Antibody substitutions against an Azospirillum DUF4160 protein

The target, a DUF4160 domain-containing protein from Azospirillum: MGKLLRGTNWYLEVRGREHYPAHFHVVGPDFAALVSIETLEIRESDLPRAVKREALEWAATNRDKLVAEWNRMNPDLPFSL

The starting antibody Fv: VH: QVQLVQSGAEVKKPGSSVKVSCKASGGEDNFAGISWVRQAPGQGLEWMGWILVFSDIKNYAQKFQGRVIITADESSNTAYMELNSLKSEDTAVYYCAKPRYIYTERGGKQGVTLRVIWGQGTMVTVSS VL: DIVLTQTPLSLPVSLGDQASISCRSSQSFVDYYGYTTLHWYLQKPGQSPKLLIYKVSNRASGVPDRFSGSGSGTDFTLKISRVEAEDLGVYFCSQITSEFTQTFGAGTKLELK

Computed backbone of the complex, before any changes:
């Protein structure tokens, strides 16, 4: 329901009721980061190196899925690449 | 504020190779994607390729496939573009660039706009 | 691959004129989940390009409202309502795919008559 990838102690998800610019969340025990779908810039928290690599590598090759999920969860905030 | 600082100008002979560096500095070095674009004198912009800085995920323009190698050194926040088998038509200014959202406050309102951060450019001259 | 065709390639103007630049894409920008983005850049002599308009019609940071972008499908237009000296230079349209691949139009030189 918004979670698109799971790691050992973390997950990647798109949330509803958000704000621009379109983003996804990478959340674990000690971090909660926002990542721009368009630019892959990380905001609000640093990420452990292994989490950053896995999450952003997946995101870079799955931007279509991220856009689709953003639009599904945020119908009032349409986004295209 | 993020800045992209490129290596200095180079003069090369045909058949040789050049490797241009692009160092990201100024705080928010989140190792996002970096693009390489070139511009021959008096000519337009030509996209060469893109890399996600801390990984091997990259894409090249078909024109440069086989001649260009784009890499990055995550520990130094530096991306590199190497162009092999240089010809005189490779004489150009080579740029690195990355997109970035800018958050602004104006009249008490927060706004978000897109900006593209460009390096200063590296002139590569290929002459026999 | 997508080809962007700009017209005109050269646009001589007097200061205060309205200017209009066209960019035509070889493939439709039909957005079922927004896989392509059309941007406009301005490059002034001796400078790096600067983003002017992103995603067809959004002005980048610091861009005055005399610049506007429009279009859909394959046909896109940049307009300048009143050309000022600082607007002279070369305008490029650009498209970026969901895989971060990019193309540029050949450019339109806005220059004084």
């Amino acid at each position: 329901m918004g979670k698109l990838l799971r790691g050992t102690n973390w997950y990647l998800e798109v949330r509803g009721r958000e704000h621009y610019p379109a983003h996804f969340h990478v959340v674990g025990p000690d971090f909660a980061a926002l990542v721009s779908i368009e630019t892959l810039e990380i905001r609000e928290s640093d990420l452990p190196r292994a989490v950053k690599r896995e999450a952003l590598e997946w995101a870079a090759t799955n931007r279509d899925k991220l856009v689709a999920e953003w639009n599904r969860m945020n119908p009032d905030l349409p986004f295209s690449l | 504020q993020v800045q992209l600082v490129q290596s200095g100008a180079e003069v090369k002979k045909p058949g040789s190779s050049v490797k241009v560096s692009c160092k990201a500095s100024g705080g928010e070095d989140n190792f996002a994607g970096i693009s390489w674009v070139r511009q021959a004198p008096g000519q337009g912009l030509e996209w060469m390729g893109w890399i996600l800085v801390f990984s091997d995920i990259k894409n090249y323009a078909q024109k440069f496939q086989g001649r260009v190698i784009i890499t990055a050194d995550e520990s130094s926040n530096t991306a590199y573009m190497e162009l092999n088998s240089l010809k005189s038509e490779d004489t150009a200014v080579y740029y690195c660039a990355k997109p970035r959202y800018i958050y602004t406050e104006r009249g008490g309102k927060q706004g978000v706009t897109l900006r593209v951060i460009w390096g200063q450019g590296t002139m590569v001259t290929v002459s026999s | 691959d997508i080809v962007l065709t700009q017209t005109p390639l050269s646009l001589p103007v007097s200061l205060g004129d309205q200017a209009s630049i066209s960019c035509r894409s070889s493939q439709s920008f039909v957005d079922y989940y927004g896989y392509t983005t059309l941007h406009w850049y301005l490059q002034k002599p001796g400078q790096s390009p600067k983003l002017l308009i992103y995603k067809v019609s959004n002005r980048a940071s610091g861009v005055p409202d005399r610049f506007s972008g429009s279009g859909s499908g394959t046909d896109f237009t940049l307009k300048i309502s009143r050309v000022e000296a600082e607007d002279l230079g070369v305008y490029f349209c650009s498209q970026i795919t969901s895989e971060f691949t990019q193309t540029f139009g050949a450019g339109t030189k806005l220059e004084l008559k």

The site spans a helical face (including R53, L56, E57, A60 and R63), a strand (L40 to R43) and loops (P21, E38, T39, S80 and L81). Antibody residues are marked heavy or light and numbered sequentially along each chain; unmarked residues are the target's. All structures and outcomes here are predictions, untested by experiment. Each variant is compared with the parent, the best design so far.

What happens with heavy F54V, light Y35N and light S98L together?

Result: The variant is expected to be a stronger binder and becomes the parent. In CDR-H2, heavy V54 keeps the phenylalanine's contacts with K52 and L56 and its backbone hydrogen bond to R53, and now packs against R53 too. Light N35 gives up the tyrosine's contact with D64. In CDR-L3, light L98 retains a backbone hydrogen bond to R63 and adds packing against R63, D64 and L81. The extra nonpolar contact may help, but no substitution can be credited alone.

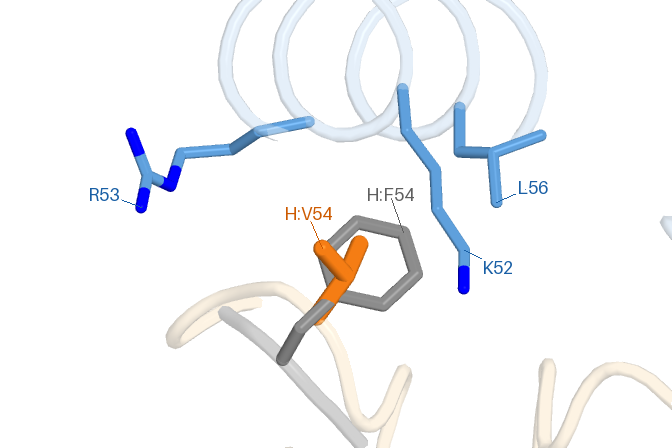
Heavy F54V beside K52, R53 and L56, with the old side chain gray, the new one orange and target residues blue. The close-ups each come from a single predicted structure, whose polar contacts are dashed; the text goes by what most predictions agree on, which may be fewer bonds.

How do heavy L52S, P99R and Y101W fare?

Result: The combination is predicted to be strongly deleterious. In the parent, heavy L52 lies against L56 and E57, heavy P99 against T39, and heavy Y101 against P21, E38 and T39, hydrogen bonding to E38. The variant cannot be placed reliably on the target, so its contacts are unknown.

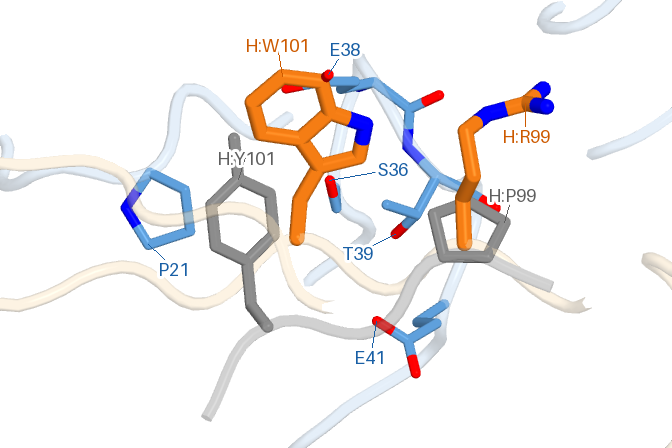
Heavy Y101W and P99R laid onto the parent's pose, near P21, E38, T39 and E41.

What does heavy Y103W do in CDR-H3?

Result: A weaker binder is expected. Tryptophan keeps the tyrosine's packing on P21 and R43 and also reaches H19. The contacts do not explain the setback, but touching more residues is evidently no guarantee of improvement.

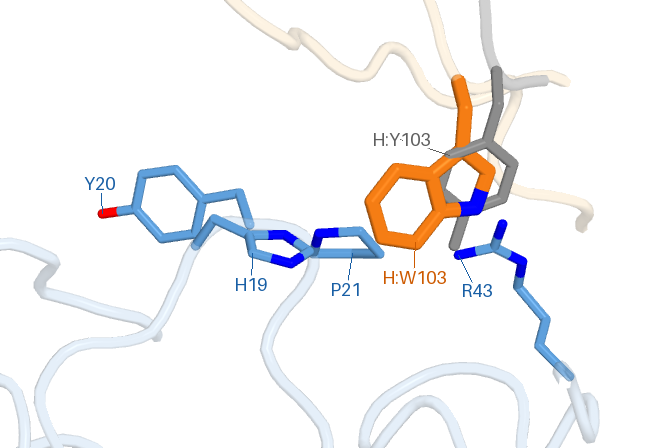
Heavy Y103W with H19, Y20, P21 and R43.

What about heavy L52G by itself?

Result: This substitution is predicted to be highly deleterious, and no dependable pose emerges. Glycine removes the side chain that rests on L56 and E57 and makes the backbone more flexible. The leucine probably helps anchor CDR-H2 to the helix.

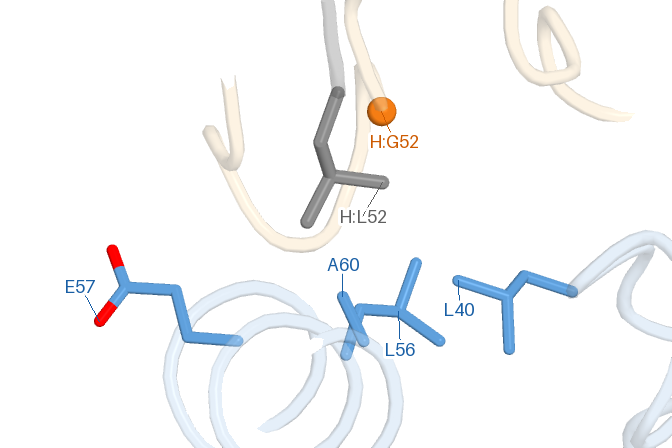
Heavy L52G laid onto the parent's pose, beside L40, L56, E57 and A60.

How does heavy V112I compare?

Result: It is expected to be a weaker binder. Isoleucine keeps the valine's contact with P21 and adds Y20, while over in CDR-H2, heavy V54 loses its backbone hydrogen bond to R53. The extra bulk may nudge the antibody out of its best fit.

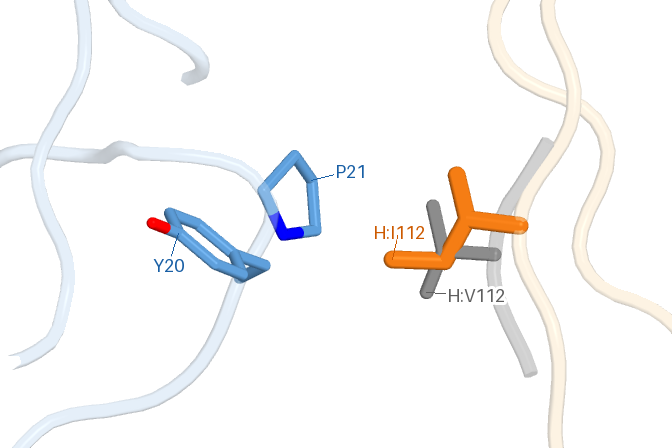
Heavy V112I next to Y20 and P21.

What follows from heavy P99L, heavy L114A and light K55T?

Result: A much weaker binder is predicted, with no trustworthy placement. In the parent, heavy P99 touches T39, heavy L114 grazes E38 and T39, and light K55 forms a salt bridge with E38 and a hydrogen bond to the S80 backbone. Threonine cannot supply that charge pair, though the other substitutions may matter as much.

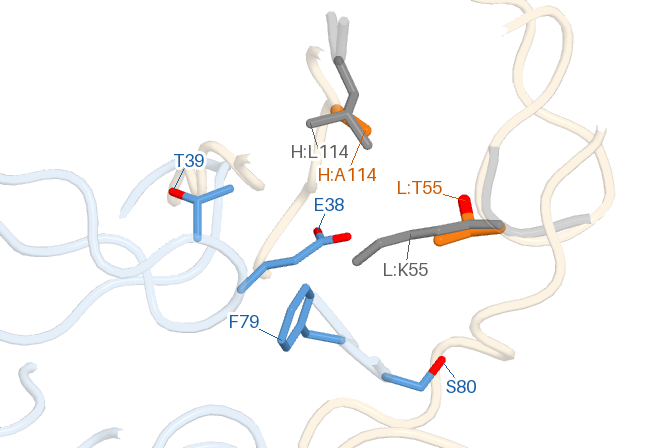
Light K55T and heavy L114A laid onto the parent's pose, near E38, T39, F79 and S80.

And heavy L52Y, S55G and L114K?

Result: The set is predicted to be severely deleterious, and the binding mode is unresolved. It puts a bulky ring where heavy L52 meets the helix, removes the heavy S55 side chain from R53 and E57, and adds a charge at the edge of the interface. Their effects cannot be separated.

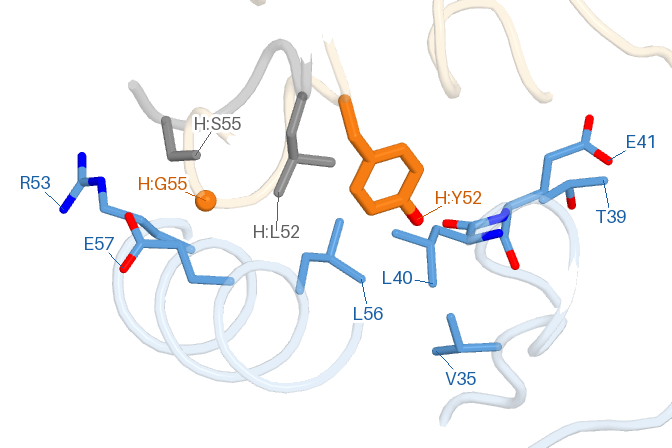
Heavy L52Y and S55G laid onto the parent's pose, near L40, R53, L56 and E57.

What do heavy L52V, K98R and V112A produce?

Result: This variant is expected to be a far weaker binder, again without a reliable pose. The side chains facing L56 and P21 both shrink, and arginine replaces the lysine that pairs with E41. Each substitution looks conservative, yet together they may disturb a close fit.

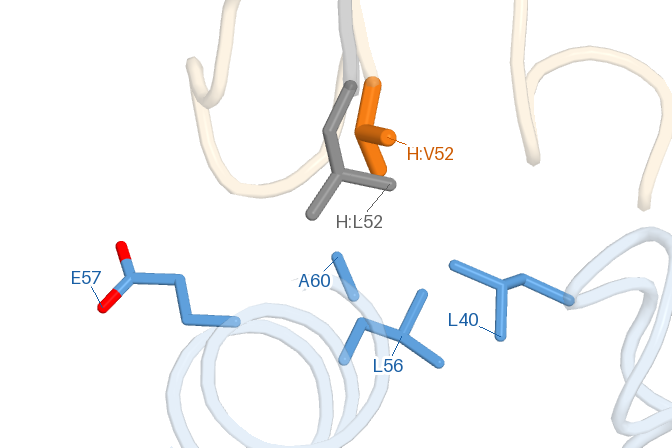
Heavy L52V laid onto the parent's pose, beside L40, L56, E57 and A60.

Where do heavy Y101L, heavy Y103W and light F29L lead?

Result: Their joint effect is predicted to be deleterious. Heavy L101 keeps P21, T39 and the backbone hydrogen bond to E41, but loses both packing and hydrogen bonding with E38. Heavy W103 still meets P21 and R43, and light position 29 has no lasting contact either way. Elsewhere, heavy R100 stops packing on E41, and light N35 takes over from light T37 in hydrogen bonding to the L81 backbone. Since heavy Y103W is unfavorable alone, the leucines' share is uncertain.

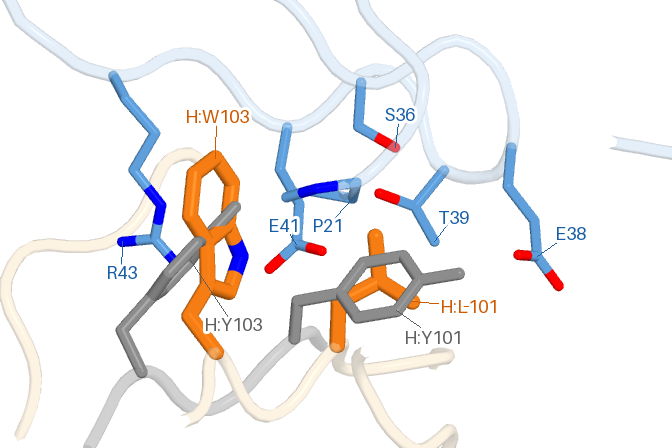
Heavy Y101L and Y103W with P21, E38, T39, E41 and R43.

What of heavy N30M, I57H and Y103E?

Result: The prediction is a much weaker binder whose position is uncertain. In the parent, heavy N30 lies against E41 and I42 and hydrogen bonds to the I42 backbone, which a methionine side chain cannot do. Heavy I57 packs on E57, and heavy Y103 on P21 and R43. Glutamate might complement R43, but offers no ring to cover P21. Any of these substitutions could be responsible.

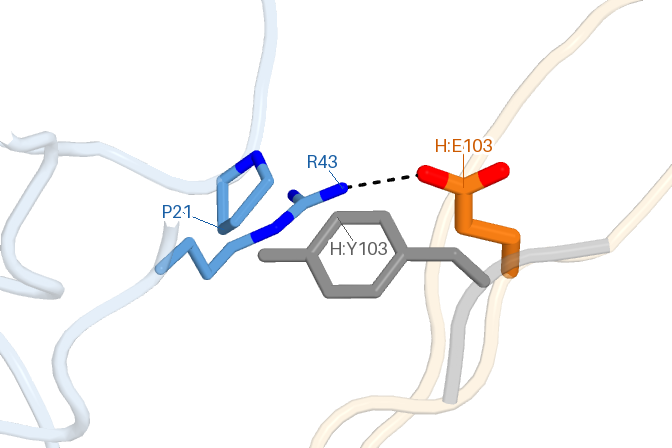
Heavy Y103E near P21 and R43.

What does heavy I57L change?

Result: It is predicted to be beneficial, and the variant becomes the parent. This CDR-H2 side chain moves its contact from E57 to T61, one helical turn along. Size and hydrophobicity barely change, so leucine's branching may simply fit the helix better.

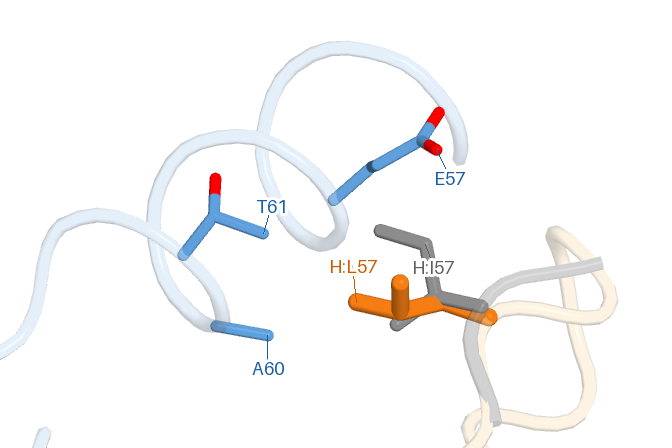
Heavy I57L beside E57, A60 and T61.

How does heavy Y101K fare?

Result: Expect a far weaker binder. Lysine forms a salt bridge with E38 and keeps T39 and the backbone hydrogen bond to E41, but loses P21. Heavy R100 stops packing on E41, while light N35 gains contact with S80. The charge pair apparently cannot replace a tyrosine that both covers proline and hydrogen bonds to E38.

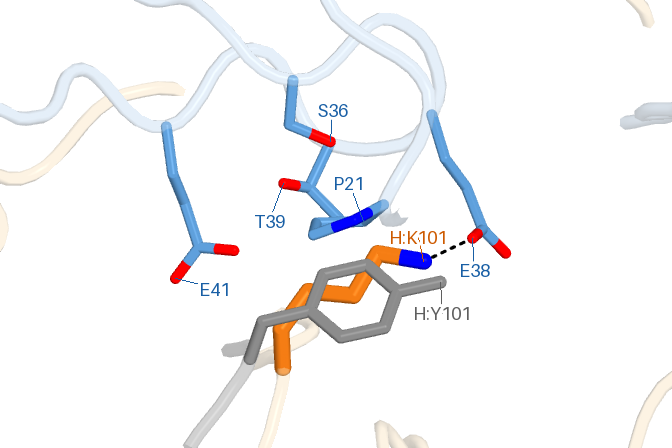
Heavy Y101K with P21, E38, T39 and E41.

And heavy P99K?

Result: The substitution is predicted to be deleterious. The proline's contact with T39 gives way to packing and a salt bridge with E38. Proline may hold CDR-H3 in a useful shape, and E38 already has a positive partner in light K55.

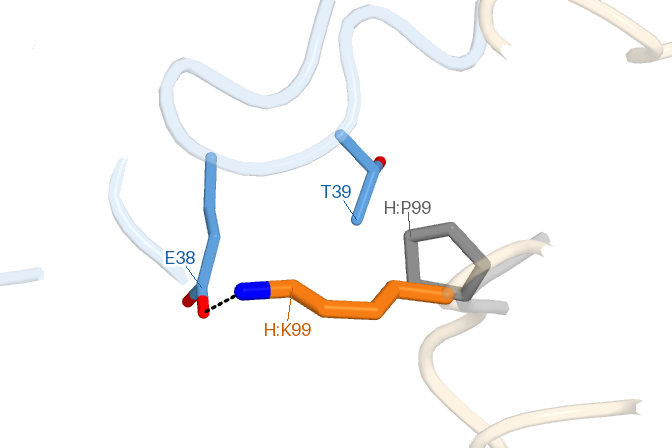
Heavy P99K near E38 and T39.

What comes of heavy F31M, heavy Y103W and light T36A?

Result: A much weaker binder is expected. Heavy position 31 has no persistent target contact before or after, heavy W103 keeps P21 and R43, and light A36 loses a faint touch on S80 and L81. These modest differences do not account for so large a drop.

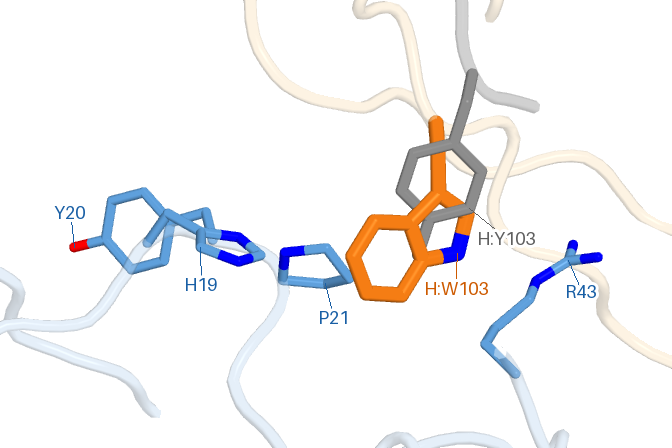
Heavy Y103W with H19, Y20, P21 and R43.

What happens with heavy A32M in CDR-H1?

Result: It is predicted to be strongly deleterious. The alanine packs on L40, whereas methionine finds no stable contact. The antibody shifts, separating heavy N30 from I42 and heavy S55 from E57. There seems to be too little room for a long side chain.

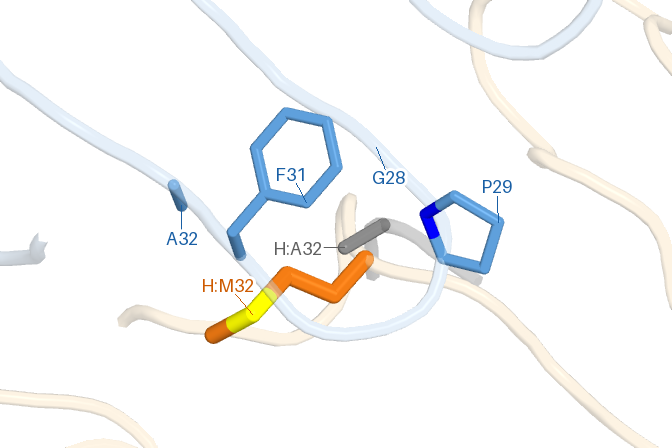
Heavy A32M, with the parent laid onto the variant's pose, near the target's G28, P29, F31 and A32.

The best design carries heavy F54V and I57L with light Y35N and S98L. It is expected to be a much stronger binder than the start, and its interface is modelled with confidence.

Its sequence: VH: QVQLVQSGAEVKKPGSSVKVSCKASGGEDNFAGISWVRQAPGQGLEWMGWILVVSDLKNYAQKFQGRVIITADESSNTAYMELNSLKSEDTAVYYCAKPRYIYTERGGKQGVTLRVIWGQGTMVTVSS VL: DIVLTQTPLSLPVSLGDQASISCRSSQSFVDYYGNTTLHWYLQKPGQSPKLLIYKVSNRASGVPDRFSGSGSGTDFTLKISRVEAEDLGVYFCSQITLEFTQTFGAGTKLELK

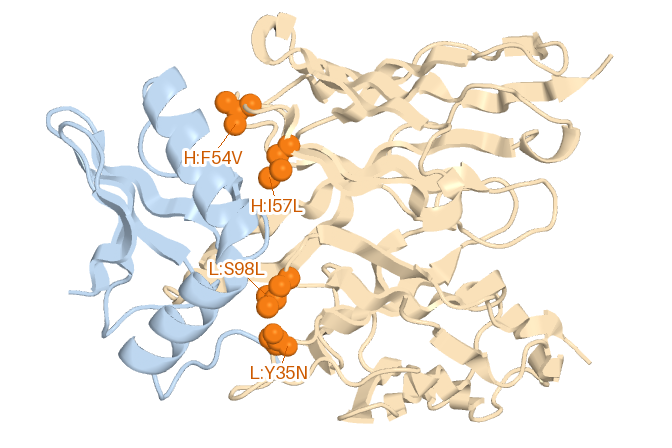
The final complex, with the target pale blue, the antibody pale orange and side chains that differ from the start as orange spheres.

What, then, does this target want? Along the helices, the predictions favor aliphatic side chains: heavy L52 against L56 and E57, heavy L57 against T61 and, as part of a combination, heavy V54 and light L98. Beside L40, they favor the small heavy A32, with light F100 also packing there. Around P21 and T39, they favor heavy P99, Y101, Y103 and V112. The best design also retains salt bridges from heavy K98 and R100 to E41, light K55 to E38, and heavy E74 to R49 and K52.

The predictions argue against removing the side chain of heavy L52, enlarging heavy A32, Y103 or V112, or trading heavy P99 or Y101 for a lysine, even one that pairs with E38.